# An antibody Fv against a DUF721 domain-containing protein

The target is a DUF721 domain-containing protein from Calditrichota: MMARHRRTEKHIRDVLLGLFKQMGMKERFEENLSIAFWDVTVGKEIARHTEPYKVADGILFVRVDNDVWRTELTYMKNEILHKLNRKIGKKAITEIKFY

The starting antibody Fv, numbered sequentially along each chain: VH: QVQLQESGPGLVKPSETLSLTCTVSGGSINLDYLLWGWIRQPPGKGLEWIGSIFASGKTYYNPSLKSRVTISVDTSKNQFSLKMNSMTAADTAVYYCARNIFNLRHIVIILGSQLFAYWGQGTLVTVSS VL: QSALTQPPSVSGAPGQRVAISCTGSSANIGGGNYVHWYQQLPRTAPKLLIYGDYNRPSGVPDRFSGSQSGTSASLVITGLQPEDEADYFCQSYDDDLDYAVFGTGTKVTVL

In silico complex, binder last:
Amino acid sequence: MMARHRRTEKHIRDVLLGLFKQMGMKERFEENLSIAFWDVTVGKEIARHTEPYKVADGILFVRVDNDVWRTELTYMKNEILHKLNRKIGKKAITEIKFY
Amino acid sequence: QVQLQESGPGLVKPSETLSLTCTVSGGSINLDYLLWGWIRQPPGKGLEWIGSIFASGKTYYNPSLKSRVTISVDTSKNQFSLKMNSMTAADTAVYYCARNIFNLRHIVIILGSQLFAYWGQGTLVTVSS
Amino acid sequence: QSALTQPPSVSGAPGQRVAISCTGSSANIGGGNYVHWYQQLPRTAPKLLIYGDYNRPSGVPDRFSGSQSGTSASLVITGLQPEDEADYFCQSYDDDLDYAVFGTGTKVTVL
């Protein structure tokens, strides 16, 4: 059931919007949701092996802890991109780089 | 480092109102993304979440306690407070104030859980005649 | 209050492995809600030990680990040390109650 998860996501959006307003960085709000929603987008197994560590200019940067997962995630890149942007509610991310 | 300290009476008579204050030092309470909470623990028993508040004034309460609990924040004093009406012997407990952590990647987990990492030392409140 | 079920106590000798179970239902752990763990040393405030099933906050040794499967979660302590003697509580959100609930607590004794 997705209803409880959606309420949590809307609350998180409000909290993060407040944070970026207080920091004078409101324009970077949507792309930073890619970091906030990474784990729920990729699921617990992928999250254990990854670390989204930076986002800039629509590019999300992700460390991966082994070569097998790095290869697999590269194949899944477009699917992950679409899921992230759907959760964000706009096309905030245009590229993911795995390291 | 952020530190939290509970203050208030250690003894409350039955039917009276408990009033506790949590004073925050080493950091500001006026950050929209931090959640401040009250948790209690009856002697020899487990933990019970009472309620939480953001600096904005938005509150969340344990439904079983909501009718008699009020949590408030005073950002100018760097404090937040608990009032609990109609105290009974069953309310005898150590009362803790606490704060969550911030982690952008894990914020969904943290805020969705009423999760607290920084705790005060606790204050025993005894309800007795 | 509803609670997640934990064994009242577990024990082990120094250096051994102990595991603490936390059993819930489809309304909480089984519904995909995260599990968190707190350590409470005698006469002290609780300390966050594990959050989000397996994440360790800064300062928590890697001999503490968490996992979740089905309607249950587990906290594992390897290399048990005397200072690990404490009460341990799990926590998870309950969709039916609409708030987070704590487990019943487990006392770990180091023999």

All structures and binding effects here are computed estimates, which only experiments could confirm.

## The CDR-H1, CDR-H2, CDR-H3 and CDR-L3 loops

Round 1 made the heavy-chain edit L31T, and binding was predicted to be about as strong as in the starting design. The leucine, in CDR-H1, had only grazed target Q22, and the smaller threonine made no lasting contact. That touch seemed to be worth little. The starting design remained the running best.

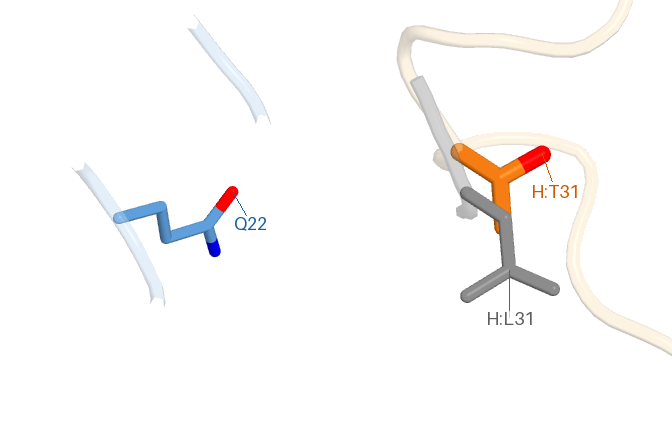
Heavy-chain L31T near target Q22, with the old side chain in gray, the new one in orange and the target in blue. Here and below, any dashes link polar atoms that lie close in one sampled model; the text follows the consensus of the predictions, so the two can differ.

Once heavy-chain F54H and R105S were made in round 2, the predicted interaction was badly undermined. F54, in CDR-H2, had rested against target H11 and V15. R105, in CDR-H3, had formed a salt bridge with target D39, hydrogen-bonded to the backbone of A47 and T50, and lain against P52. The variant could not be placed reliably on the target. Histidine is more polar than phenylalanine, and serine lacks arginine's reach and charge, so either edit could have been responsible. Neither was kept.

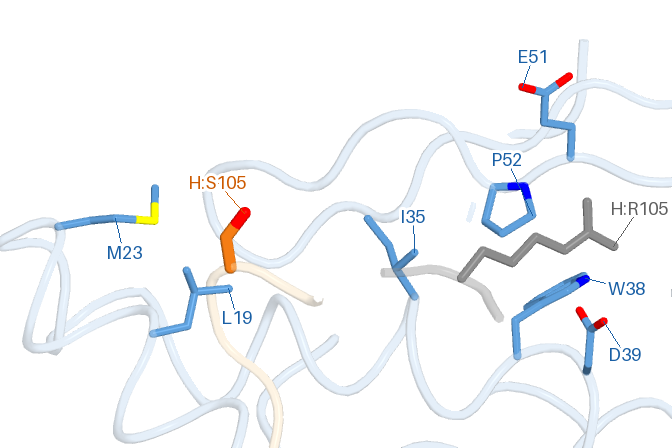
Heavy-chain R105S, laid onto the earlier pose, near target I35, W38, D39, E51 and P52.

With light-chain Y93F in round 3, binding was expected to stay level with the running best. Both rings lay against target R4 from CDR-L3, suggesting that the tyrosine hydroxyl added little in this design. The tyrosine stayed.

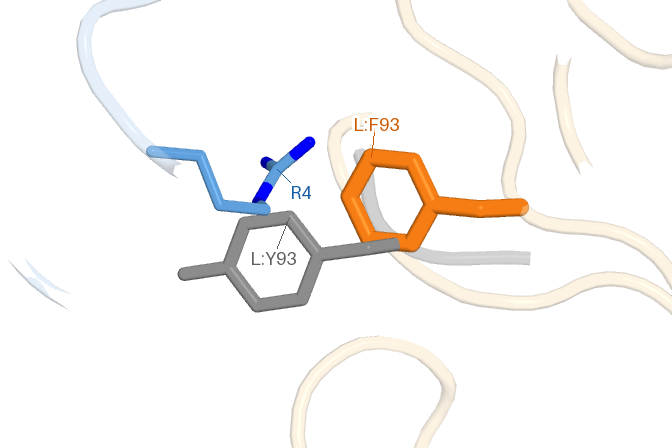
Light-chain Y93F beside target R4.

The short version for heavy-chain K58I, in round 4: likely better binding. The CDR-H2 lysine had made no lasting contact, whereas isoleucine lightly touched target H11, and heavy-chain Y33 gained packing against target V15. A compact hydrophobic side chain may have suited this helix face better than a flexible cation, especially on a target stretch rich in basic residues. This variant became the running best.

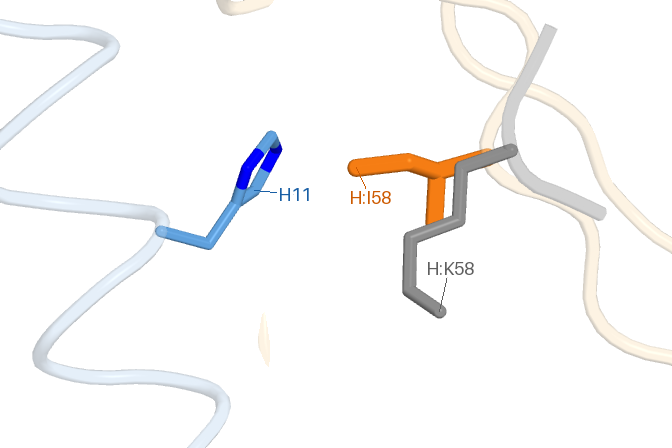
Heavy-chain K58I beside target H11, with the old binder laid onto the new pose.

In round 5, heavy-chain Y60F left the antibody a weaker predicted binder. The CDR-H2 tyrosine had held no consistent contact, and phenylalanine settled against target R7. Elsewhere, however, heavy-chain I107 lost its packing on target A36, and heavy-chain G112 lost a backbone hydrogen bond to target R4. The local gain apparently did not offset those losses, and the edit was dropped.

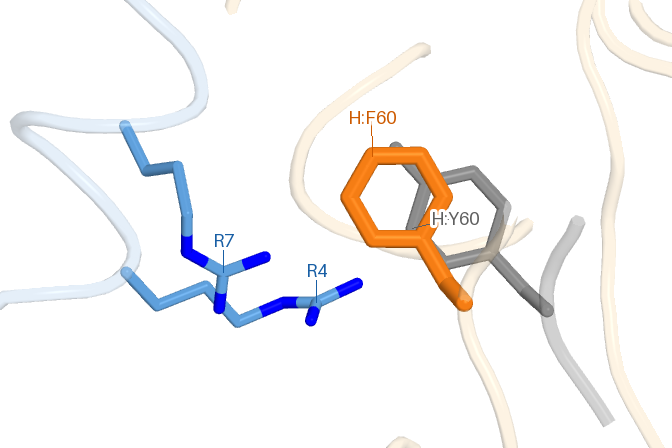
Heavy-chain Y60F near target R4 and R7.

## The first loop of each chain

Round 6 combined heavy-chain L31I and D32A, and the modelled bond with the target was far weaker than in the running best. Position 31 lost its faint touch on target Q22. At position 32, aspartate had brushed target V15, while alanine brushed both V15 and Q22. These small changes did not explain so large a drop, and the pair was discarded.

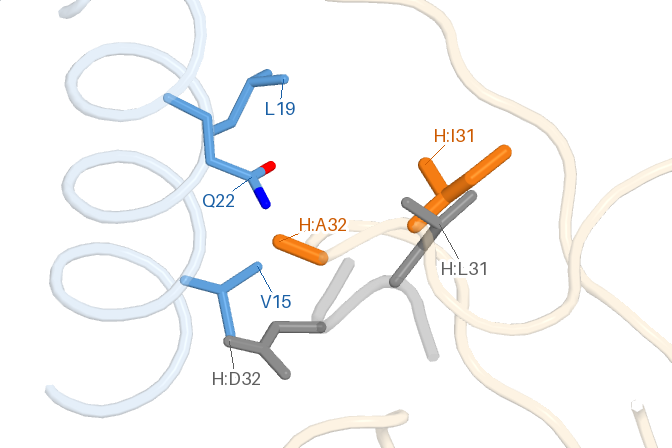
Heavy-chain L31I and D32A near target V15, L19 and Q22.

Once heavy-chain D32A and light-chain G31E were made in round 7, the predicted interaction was strengthened. The alanine lightly touched target V15, G18 and Q22, a largely nonpolar patch that plausibly suited a methyl group better than a carboxylate. In CDR-L1, the glycine had made no lasting contact, but glutamate lay against target K44 and hydrogen-bonded to its backbone.

Backbone hydrogen bonds to target K44 appeared at light-chain G30 and N33, while the one from light-chain G32 disappeared. Heavy-chain I58 now packed on target H11, although the links from heavy-chain I107 to target A36 and from heavy-chain G112 to target R4 were lost. Neither edit could be credited alone, and both passed into the new running best.

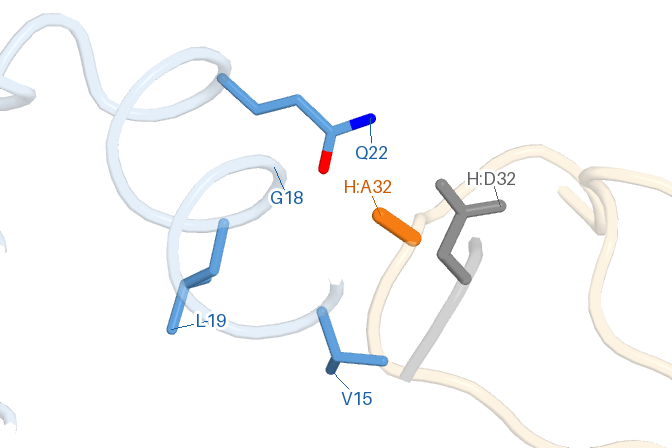
Heavy-chain D32A near target V15, G18, L19 and Q22.

## CDR-H3 and the surrounding loops

With heavy-chain G112Q and light-chain I29L in round 8, binding was expected to fall far below the running best. The CDR-H3 glycine had just reached target R6 and T8. Glutamine hydrogen-bonded to target E9 and packed against E9 and I12, while light-chain position 29 made no lasting contact in either form. The binder shifted, however, separating heavy-chain L111 from target I12 and loosening the hold of CDR-L1 on target K44. The new contacts seemed to come at the expense of established ones, and neither edit was kept.

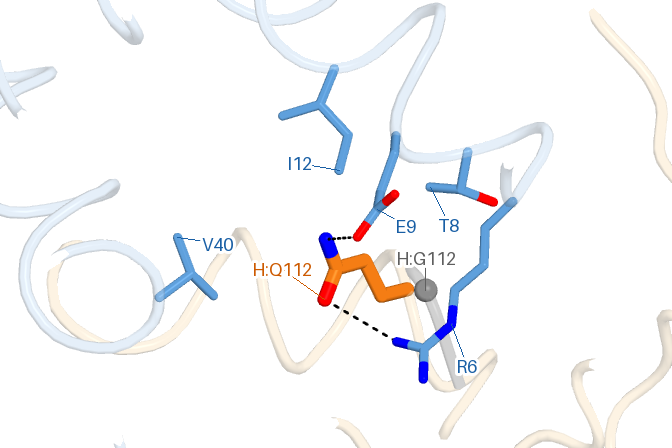
Heavy-chain G112Q among target R6, T8, E9, I12 and V40.

The short version for heavy-chain R105K, in round 9: likely much worse binding. Arginine had bridged to target D39, bonded to the backbone of A47 and T50, and rested on P52. With lysine, no dependable pose emerged. Charge alone was apparently insufficient, probably because lysine cannot donate hydrogen bonds in as many directions as arginine's flat guanidinium group. R105 stayed.

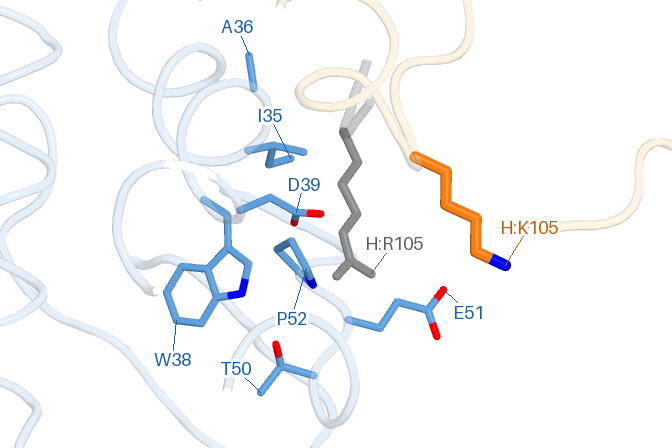
Heavy-chain R105K, laid onto the earlier pose, near target W38, D39, T50 and P52.

In round 10, heavy-chain L31I with light-chain I29L left the antibody a much weaker predicted binder. Neither new residue held a contact, and the light touch of heavy-chain L31 on target Q22 was gone. The pose moved, restoring heavy-chain I107 against target A36 but pulling heavy-chain I58 off target H11 and breaking hydrogen bonds from light-chain G30 and E31 to target K44. Either swap might have reshaped its loop, and both were set aside.

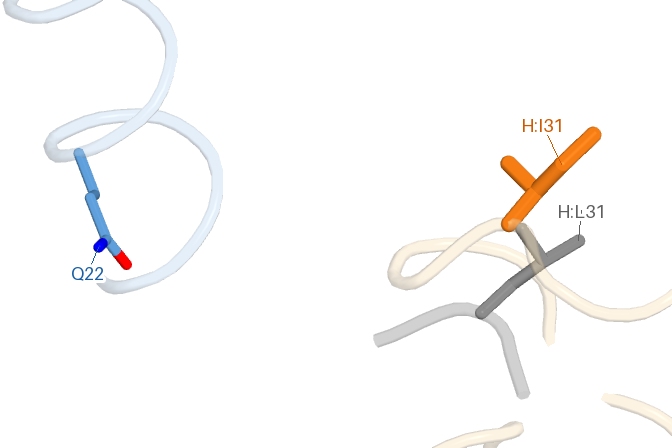
Heavy-chain L31I near target Q22.

In the heavy-chain L31G variant of round 11, the computed bond was weaker than in the running best. Glycine gave up the touch on target Q22, and heavy-chain I58 lost its packing on target H11, although light-chain Y54 gained a hydrogen bond to the backbone of target R48. Threonine had lost the same Q22 contact without penalty in the starting design, so a looser CDR-H1 seemed the likelier cause. Leucine was retained.

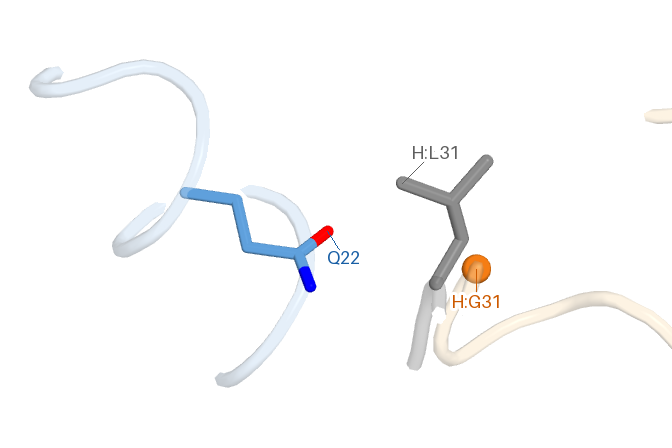
Heavy-chain L31G near target Q22.

Once heavy-chain G112Q was made alone in round 12, the predicted interaction was severely undermined. Glycine's light contacts with target R6 and T8 vanished, and this time glutamine found no stable partner. In the shifted pose, heavy-chain A32 gained packing on target L19, but heavy-chain I58, F102 and V108 lost their hold on target H11, L19 and I12, respectively. The position probably needed glycine's small size or backbone freedom, so the edit was dropped.

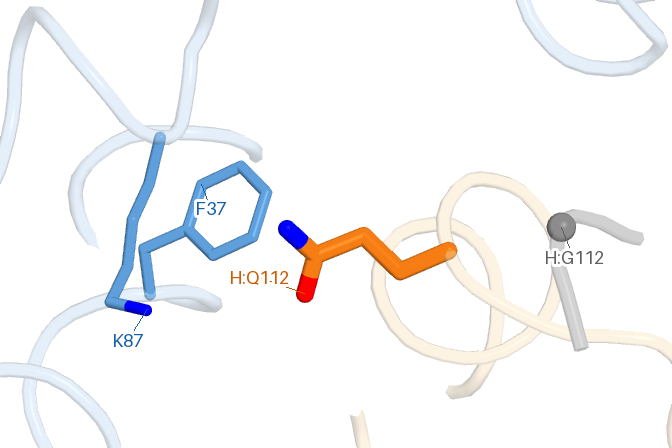
Heavy-chain G112Q with target F37 and K87, the old binder laid onto the new pose.

With heavy-chain G112Q and light-chain N55K in round 13, binding was expected to decrease sharply relative to the running best. G112 had sat lightly against target R6 and T8, while N55, in CDR-L2, had held no contact. The variant had no trustworthy pose and was not kept. The glutamine alone could have accounted for the drop, leaving the lysine's effect unknown.

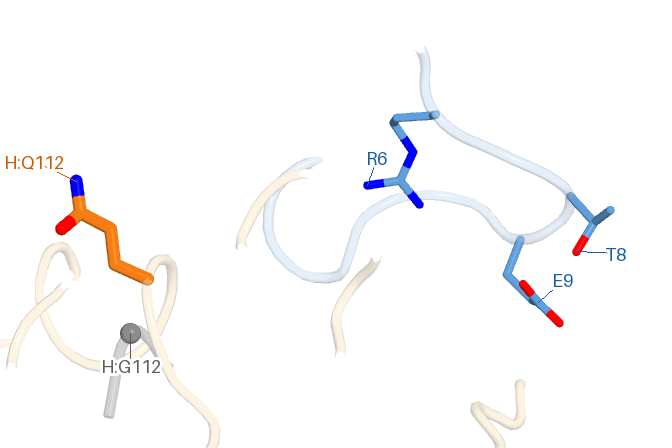
Heavy-chain G112Q near target R6, T8 and E9.

The short version for heavy-chain N30S with I109L, in round 14: likely far worse binding. N30, in CDR-H1, had only skimmed target Q22, and I109, in CDR-H3, had skimmed target D39. The variant could not be positioned with confidence, which such slight contacts did not explain. One or both residues may have supported loop shape, and both were left unchanged.

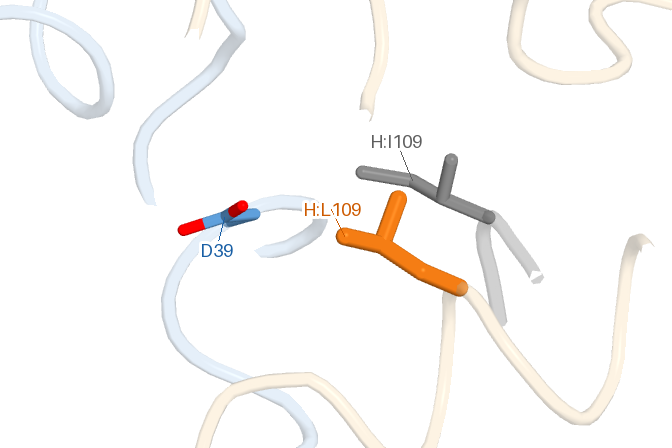
Heavy-chain I109L beside target D39.

## The third and first loops of both chains

In round 15, heavy-chain I107V with light-chain D95E left the antibody a weaker predicted binder. Valine preserved the CDR-H3 packing on target L16 and added target A36. In CDR-L3, aspartate had lain against target R4 and formed salt bridges with R4 and R6, whereas the longer glutamate only hydrogen-bonded to target H5. The lost salt bridges were the more plausible cause, though the edits were not separated. Neither was carried forward.

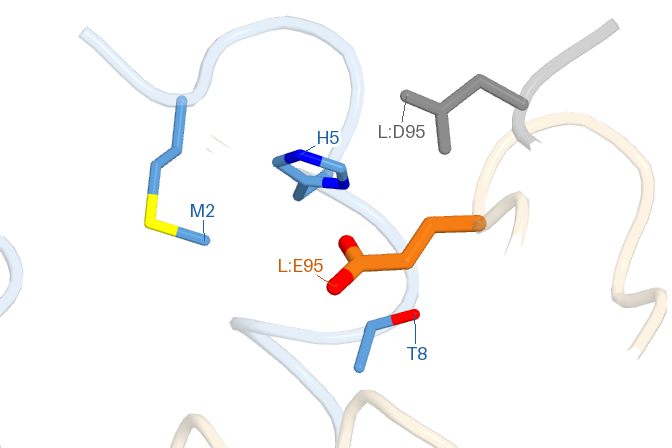
Light-chain D95E near target M2, H5 and T8, with the old binder laid onto the new pose.

Round 16 tested heavy-chain L31I alone, and the modelled bond was far weaker than in the running best. The touch on target Q22 disappeared and the pose shifted. This edit could therefore have been enough to cause the drops in rounds 6 and 10. The contacts did not show why, and branching near the backbone was no complete answer, since threonine shares that shape and had been tolerated in the starting design. Leucine stayed.

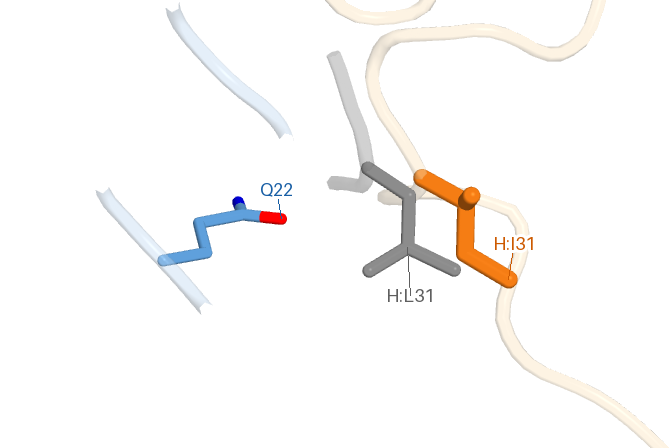
Heavy-chain L31I beside target Q22.

Once heavy-chain L31K and light-chain N33D were made in round 17, the predicted interaction was greatly weakened. Lysine still grazed target Q22, and aspartate kept the backbone hydrogen bond to target K44. However, light-chain G30 and E31 lost their hydrogen bonds to K44, and E31 also lost its packing there. An added negative charge near E31 may have disturbed CDR-L1, but the lysine could not be excluded as a cause. Both edits were dropped.

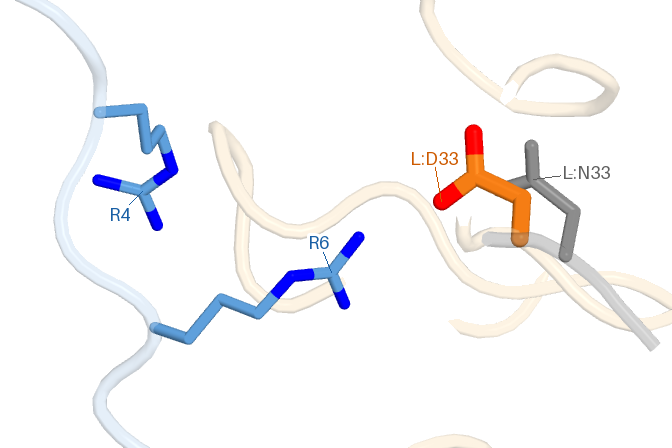
Light-chain N33D with target R4 and R6.

With heavy-chain L104P and G112D in round 18, binding was expected to fall steeply relative to the running best. L104 had packed against target L16, N32 and I35, and G112 had lightly touched target R6 and T8. No reliable pose remained. Proline shortens the hydrophobic reach and constrains the backbone, while aspartate puts a side chain where glutamine had already fared poorly. Either could have distorted CDR-H3, and neither was kept.

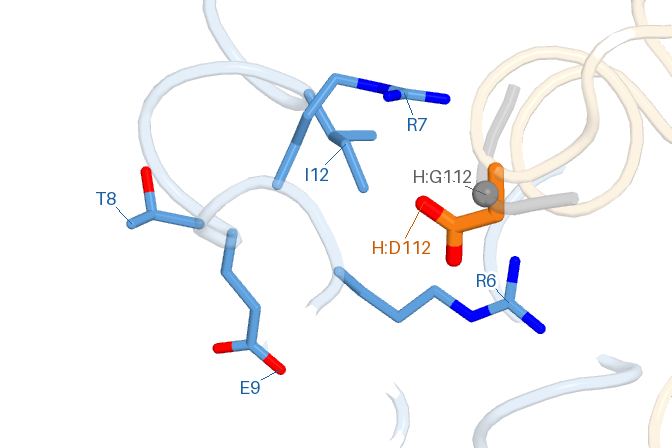
Heavy-chain G112D among target R6, R7, T8, E9 and I12.

## What this target wants from a binder

The overall best design came from round 7, carrying heavy-chain D32A and K58I and light-chain G31E. It had a confidently modelled interface and was predicted to bind far better than the start.

Its sequence: VH: QVQLQESGPGLVKPSETLSLTCTVSGGSINLAYLLWGWIRQPPGKGLEWIGSIFASGITYYNPSLKSRVTISVDTSKNQFSLKMNSMTAADTAVYYCARNIFNLRHIVIILGSQLFAYWGQGTLVTVSS VL: QSALTQPPSVSGAPGQRVAISCTGSSANIGEGNYVHWYQQLPRTAPKLLIYGDYNRPSGVPDRFSGSQSGTSASLVITGLQPEDEADYFCQSYDDDLDYAVFGTGTKVTVL

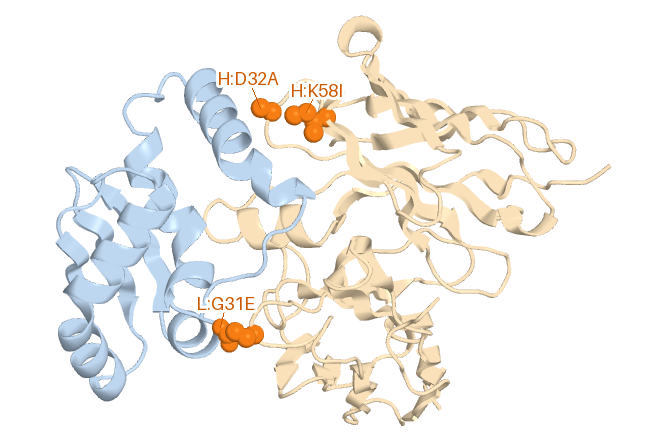
The whole final complex, with the target in pale blue, the binder in pale orange and the side chains that differ from the start as orange spheres.

The predictions favored hydrophobic side chains against the target's helices. Heavy-chain F102, L104, I107, V108 and L111 together covered target I12, V15, L16, L19, I35, F37 and V40. Heavy-chain Y33, F54 and I58 extended that surface over target L19, V15 and H11, with a small alanine at position 32 alongside.

Polar sites favored particular shapes as well as charges. The clearest was arginine at heavy-chain 105, reaching target D39 and the backbone of A47 and T50. Target K44 was held by the CDR-L1 backbone and light-chain E31, Y34, D53 and Q68. Target R4, R6 and R7 were met by the short acidic side chains of light-chain D95 and D98. Heavy-chain Y60 hydrogen-bonded to target H11 in the final model, a bond phenylalanine could not make.

The predictions also favored keeping glycine at heavy-chain 112 and leucine at heavy-chain 31, although both had only faint target contacts. They argued against added bulk at 112, against isoleucine or glycine at 31, and against assuming that a similar residue, such as lysine for arginine at 105, would do the same job.